Mutating a minibinder against a bacterial DUF1273 domain-containing protein

The target is a bacterial DUF1273 domain-containing protein: MVGTTCAFTGHRPHKFPWKDNEADPRCIALKETLAGQIATLAGAGVTEYFTGGADGTDCWAAEIVLDLREKNPALKLRCVLPYGGQADRWSDSARERYHSILKRADSVDYVSRQYYDGCMIDRNHRLVESAGLLLAVFSGVRRSGTGATVSYARKLGREIIVIDPLTRSVTHEGGGA

The starting minibinder is: SKMKKFKKAWEKVVKKNKGSEILKGIEIDFDDPDDPDIISIFLDVDDKLQMYNLSLYGVTTPEEFIKKLLKFLKKIKQ

Predicted complex (target, then binder):
Amino acid sequence: MVGTTCAFTGHRPHKFPWKDNEADPRCIALKETLAGQIATLAGAGVTEYFTGGADGTDCWAAEIVLDLREKNPALKLRCVLPYGGQADRWSDSARERYHSILKRADSVDYVSRQYYDGCMIDRNHRLVESAGLLLAVFSGVRRSGTGATVSYARKLGREIIVIDPLTRSVTHEGGGA
Amino acid sequence: SKMKKFKKAWEKVVKKNKGSEILKGIEIDFDDPDDPDIISIFLDVDDKLQMYNLSLYGVTTPEEFIKKLLKFLKKIKQ
């Protein structure tokens, strides 16, 4: 039984072969797969979604939840952010997307107001701890921020759904789905 | 950029010290997308993966970088 809570993790734009080019057909297809998984989870009773607010996967997933919420108001988006300045050095368009998501979210929580070494890791741990299910856009490269988050979720016995960003194959592991 | 210089300096240290215990299981990602002054450090030993972030704000030379990094690696491997 998948619970009612899902956290997101996934690669940021620099880890994809298309980088920031979201018009690339591969990116569009990945977002469609991500949206399909979120819609399936919502139809199965998953109502609370936790995003780290990072550029790339986190923001795409957040936008998908917000779009679904327009027709299904039981869905909630909750942001768990590492510190107040996460997006300060991003491009103008990425910052606009980020702040729009924060304004529309059902809750916004910060691990810290100011940066410290470890706040990104602490944010990722809190995301995993907040939900029974982790939905990951993950290439399998262990030594990445996403790989570390997935490794932590495995340690905690979470159910994990993995979308391969290149093949878009979907695999399930862990938990009692 | 300072990060390119730091990466090259680190690569020389790794090559010179291949097989040392302090470097075992260590990989560094110099391309943190959130902040150009932050690096990610992965410690991957016995299938236990740990990740750390390290700020290099105020660090201006490769020598300062290597000293700071090695001190940090010693701390996390204790």

Every structure and binding outcome here is a computed prediction, not a measurement.

Where does the L43D variant land relative to the starting design? Far above it in predicted binding, so it becomes the running best. Position 43 lies on the binder's second strand, where neither leucine nor aspartate makes lasting contact with the target. Elsewhere, binder Asp31 loses a backbone hydrogen bond to target His14. These contacts do not explain the gain.

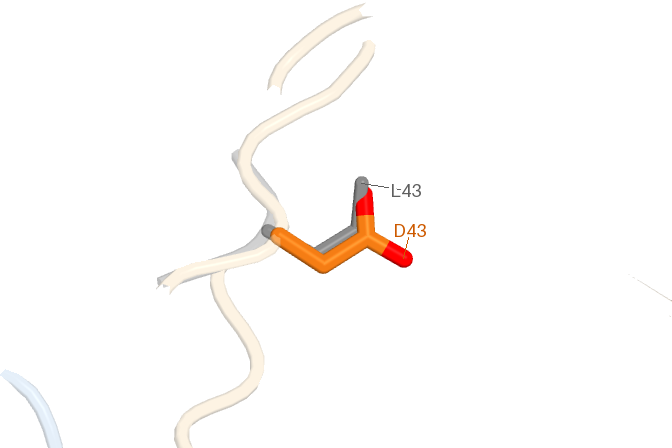
L43D, with no target residue near enough to draw; close-ups show old side chains in gray, new ones in orange and target residues in blue. Dashes in these pictures mark polar contacts in a single prediction; the discussion ignores those that don't recur across predictions.

What is the call on D44N: keep, cut, or indifferent? Cut; predicted binding worsens sharply. Binder Asp44, on the second strand, rests against target Arg142 and Arg143 and forms salt bridges with both. Asparagine is nearly the same size but uncharged, and with it the binder cannot be placed reliably on the target. The arginine pair probably needs a negative partner here.

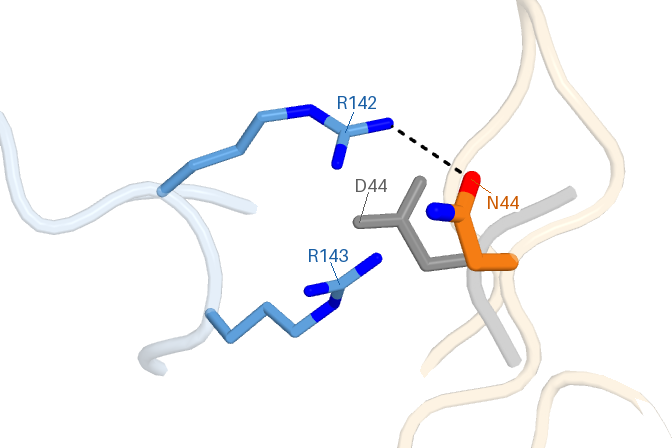
D44N beside target Arg142 and Arg143.

Is F42N+D44H a gain, a loss, or neutral for binding? A large predicted loss. On the binder's second strand, Phe42 lies against target Arg143 and Ser144, next to the salt bridges of binder Asp44. The variant gives up both the phenyl ring and the negative charge, and its bound position becomes uncertain. Either mutation could be responsible.

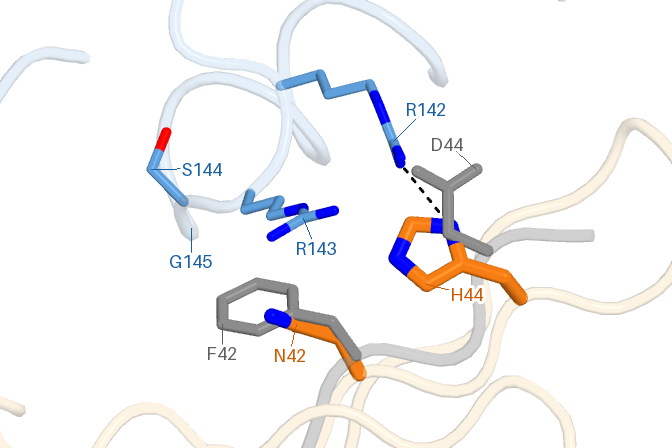
F42N+D44H with target Arg142, Arg143, Ser144 and Gly145.

What is the expected binding outcome of D34Y+D37E? Likely comparable to the running best, which stays unchanged. In the binder's loop, Asp34 forms a salt bridge with target Arg12 and both touches and hydrogen-bonds to target Trp90. Tyrosine instead lies against target Arg12, Asp55 and Trp90, with a hydrogen bond to that aspartate. Binder Asp37 forms a salt bridge with target Arg89, which the longer glutamate only grazes. The new contacts may roughly offset those lost.

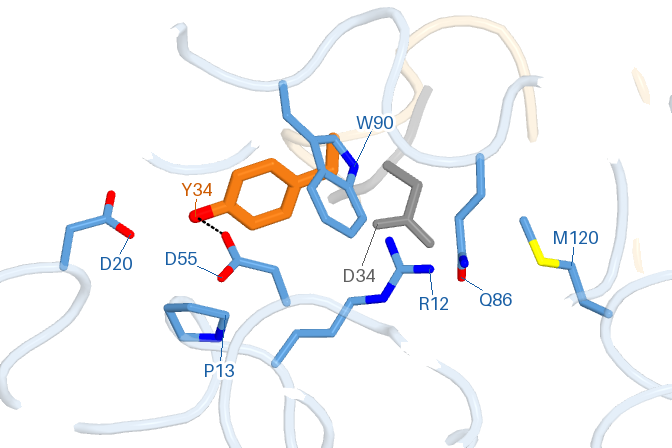
D34Y among target residues including Arg12, Asp55 and Trp90.

Is F42I a good idea or a bad idea for binding? A bad idea; modelled binding drops steeply. Isoleucine keeps this second-strand position hydrophobic, but branches close to the backbone and lacks the ring that binder Phe42 sets against target Arg143 and Ser144. No dependable complex emerges, which suggests that hydrophobicity alone is not enough.

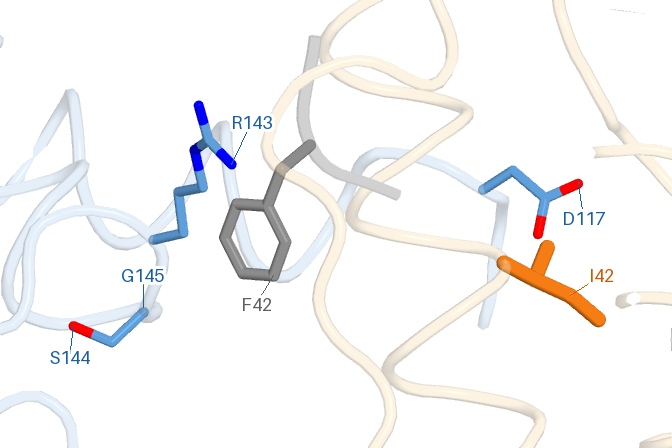
F42I overlaid on the earlier design's pose, with target Asp117, Arg143, Ser144 and Gly145.

Where does P36S land relative to the running best? On par in the prediction, and it is not carried forward. Pro36 in the binder's loop leans on target Arg89, whereas serine hardly reaches it. Neither that contact nor proline's stiffening of the backbone appears essential.

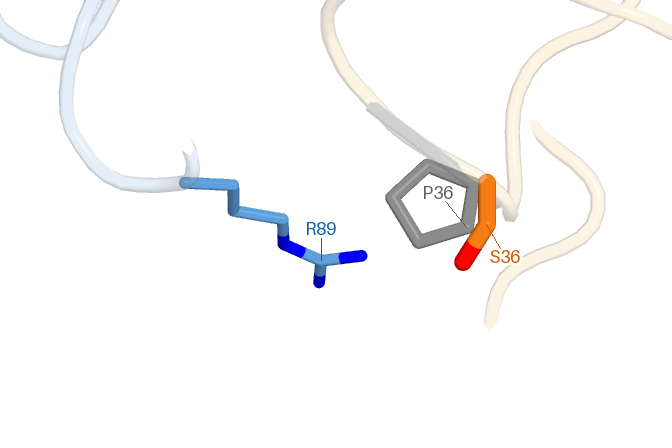
P36S beside target Arg89.

Keep, cut, or indifferent on F42L? Cut; computed binding is far worse. Leucine branches farther from the backbone than isoleucine, yet it too leaves the binder without a convincing fit. Since both fail, the contact with target Arg143 and Ser144 probably depends on the size or flatness of binder Phe42. An aromatic ring offers arginine a broad face that neither substitute can supply.

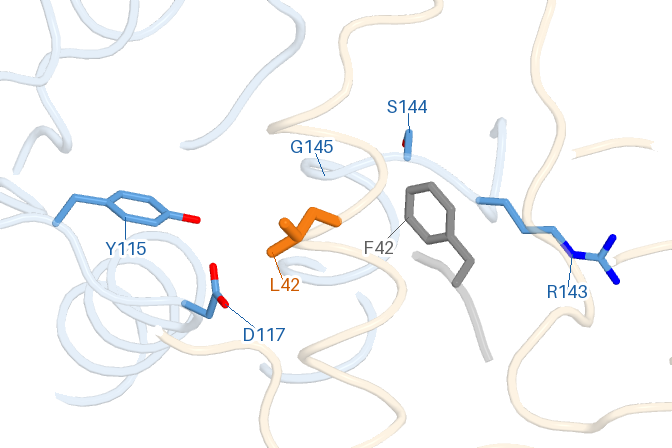
F42L overlaid on the earlier design's pose, with target residues including Arg143 and Ser144.

Does D44Q+L49H count as a gain, a loss, or neutral? A loss, and a large one by prediction. Glutamine removes the charge that binder Asp44 presents to target Arg142 and Arg143. On the binder's third strand, a polar histidine replaces Leu49, which sits against target Arg142 and Ala148. The resulting complex is uncertain. Losing the acid could be enough, as D44N suggests, so the histidine's share is unknown.

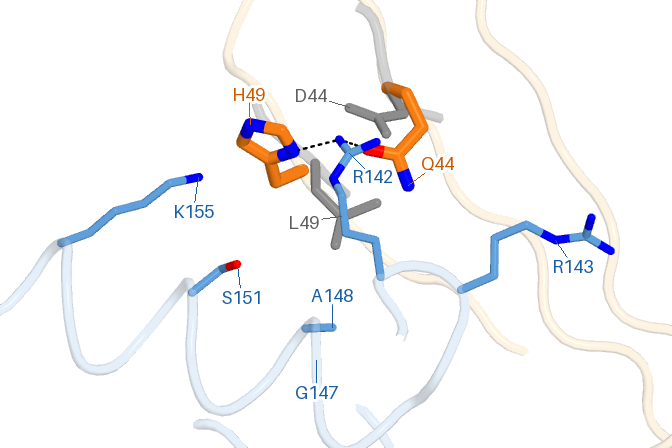
D44Q+L49H with target residues including Arg142, Arg143 and Ala148.

How is P33V expected to bind relative to the running best? Likely much more weakly. Pro33 in the binder's loop only brushes target Arg12 in the running best, so its contacts do little to explain why the valine variant has no trustworthy placement. Proline restricts the backbone and may hold the loop in a useful shape.

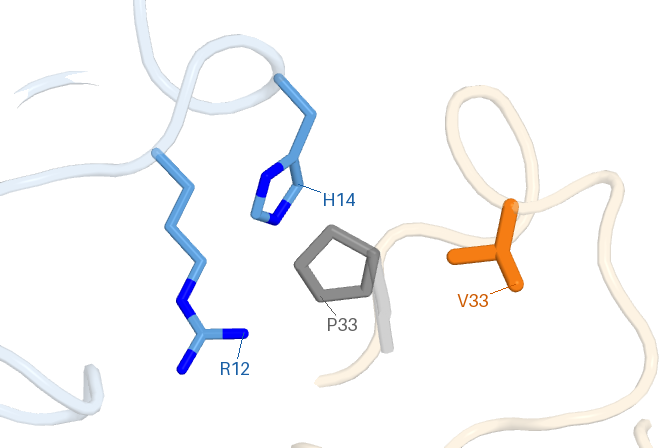
P33V overlaid on the earlier design's pose, with target Arg12 and His14.

How about L49D+M51Y, good idea or bad? Bad; predicted affinity falls a long way. Both positions are on the binder's third strand. Binder Asp49 trades leucine's packing against target Arg142 and Ala148 for a salt bridge to that arginine and a hydrogen bond to target Ser151. Binder Tyr51 touches target Ile121, Gly145 and Ala148, as methionine does, and binder Asp31 regains its backbone hydrogen bond to target His14. The added polar bonds may not repay the cost of stripping water from an acid, or the rigid tyrosine may fit less well than flexible methionine.

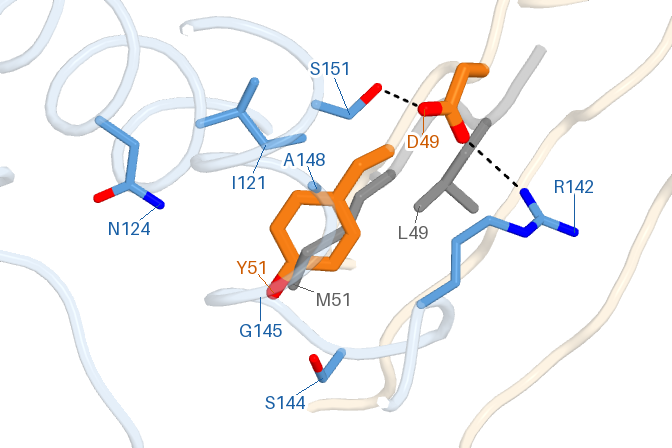
L49D+M51Y with target residues including Ile121, Arg142, Ala148 and Ser151.

Where does I38M+N53L land against the running best? Far below it, as modelled, with no clear bound arrangement. Binder Ile38, on the second strand, rests on target Tyr115, and binder Asn53, on the third, meets target Met120. The variant replaces a strand-favoring branched residue with a flexible one, and an amide with a hydrocarbon. Either could disturb this patch.

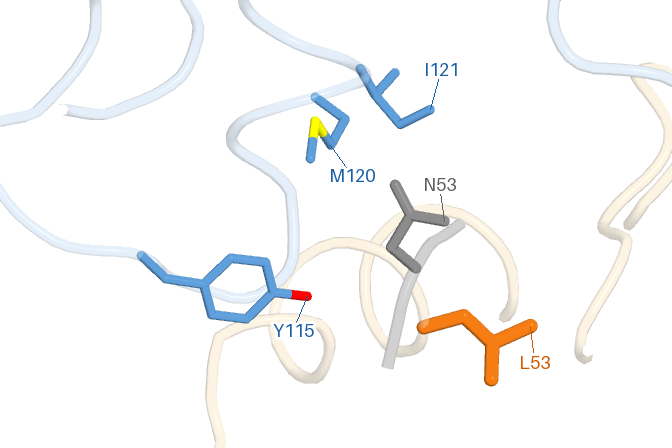
N53L overlaid on the earlier design's pose, with target Tyr115, Met120 and Ile121.

What is the call on D47E+M51S? Cut; binding is predicted to worsen greatly, and the binder's placement is in doubt. Binder Asp47, in a loop, only skims target Arg142, and glutamate preserves its charge. Serine is much shorter than binder Met51, which covers target Ile121, Gly145 and Ala148. Losing that nonpolar cover seems the likelier cause, though neither mutation is tested alone.

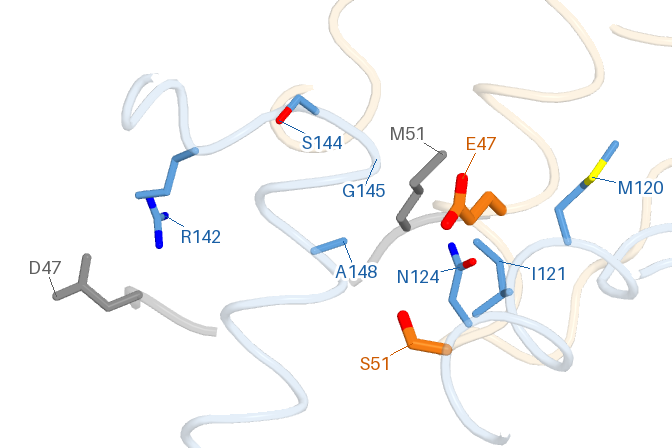
D47E+M51S overlaid on the earlier design's pose, with target residues including Ile121, Arg142, Gly145 and Ala148.

Gain, loss, or neutral for D34N+D47A? A large computed loss, with no reliable complex. Both mutations remove an acid from a binder loop: Asp34 engages target Arg12 and Trp90, while Asp47 is on the fringe of target Arg142. The lost salt bridge to Arg12 may matter, but D34Y+D37E does without it, perhaps because tyrosine adds packing that asparagine cannot. D47A may also contribute.

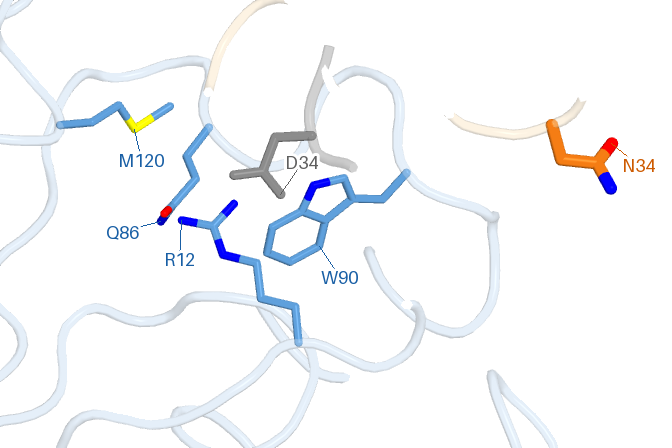
D34N overlaid on the earlier design's pose, with target Arg12, Gln86, Trp90 and Met120.

What binding outcome is expected of N53Q? Likely improved, and it joins L43D in the running best. On the binder's third strand, Asn53 touches target Met120. Glutamine keeps that contact and also reaches target Ile121. Its extra methylene probably extends the packing across this nonpolar patch while preserving the amide tip.

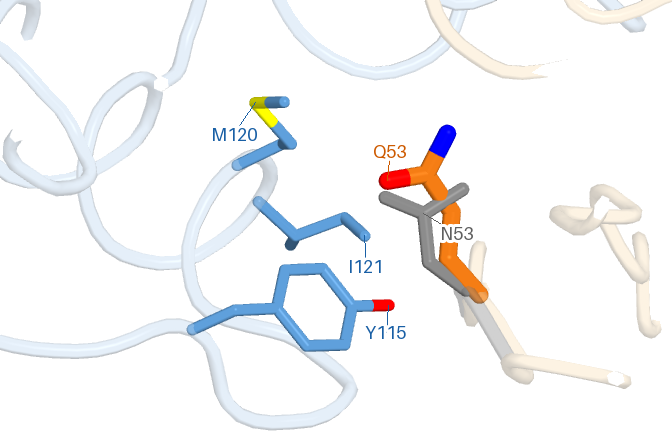
N53Q with target Tyr115, Met120 and Ile121.

Is D37R+Y57R a good idea or a bad one for binding? A good idea; predicted affinity rises, and both mutations are kept. Binder Arg37 replaces a salt bridge to target Arg89 with a nearby like charge, which would ordinarily repel. At binder position 57, also in a loop, neither tyrosine nor arginine holds a lasting contact with the target. The contacts do not account for the improvement, and neither mutation can be credited alone.

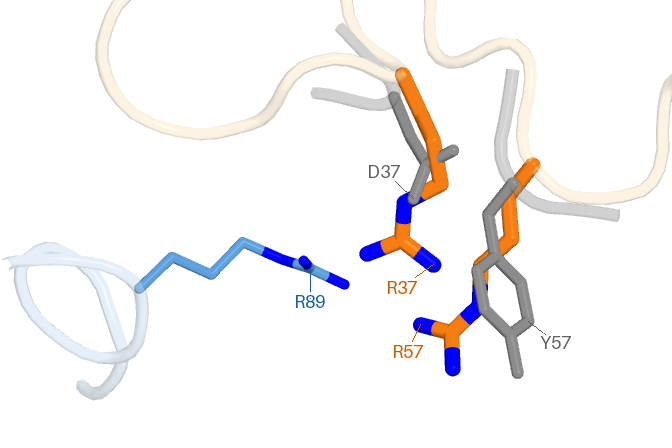
D37R+Y57R with target Arg89.

Which design comes out best overall? The one carrying D37R+L43D+N53Q+Y57R, which has a confidently modelled interface and is predicted to bind far better than the start.

Its sequence is: SKMKKFKKAWEKVVKKNKGSEILKGIEIDFDDPDDPRIISIFDDVDDKLQMYQLSLRGVTTPEEFIKKLLKFLKKIKQ

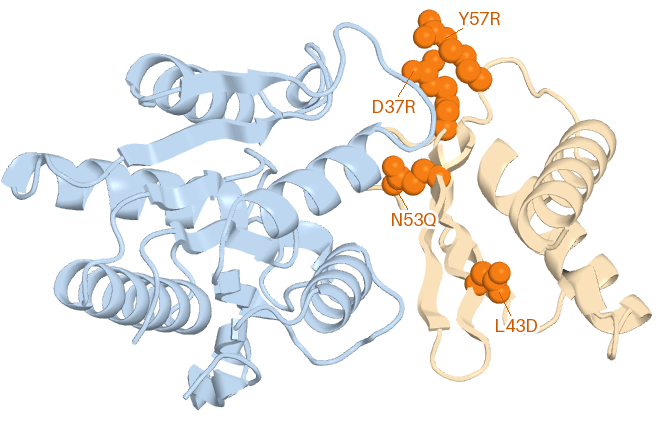
The whole final complex, with the target in pale blue, the binder in pale orange and the side chains that differ from the start as orange spheres.

What does this target want from a binder? The predictions favor an acid at binder position 44, facing target Arg142 and Arg143, with phenylalanine beside it at 42. Along the binder's third strand, they favor nonpolar Leu49 and Met51 over the patch around target Ala148, though that evidence comes from paired mutations, and Gln53 reaching target Met120 and Ile121. In the binder's loop they favor Pro33, followed by a residue that engages target Arg12 and Trp90, while position 36 tolerates serine and position 37 need not be acidic.

The best design also keeps binder Ile38 against target Tyr115 and a backbone hydrogen bond from binder Ser55 to target Asp117. Its Glu27, Asp29 and Asp35 pair with target Arg143, Lys15 and Arg89, respectively, although no variant tests these salt bridges. Binder Asp43 and the combination of Arg37 and Arg57 are favored for reasons the contacts do not reveal. The predictions argue against neutralizing binder Asp44, putting a branched aliphatic residue in place of Phe42 or Pro33, and assuming that extra polar bonds will make up for lost nonpolar packing.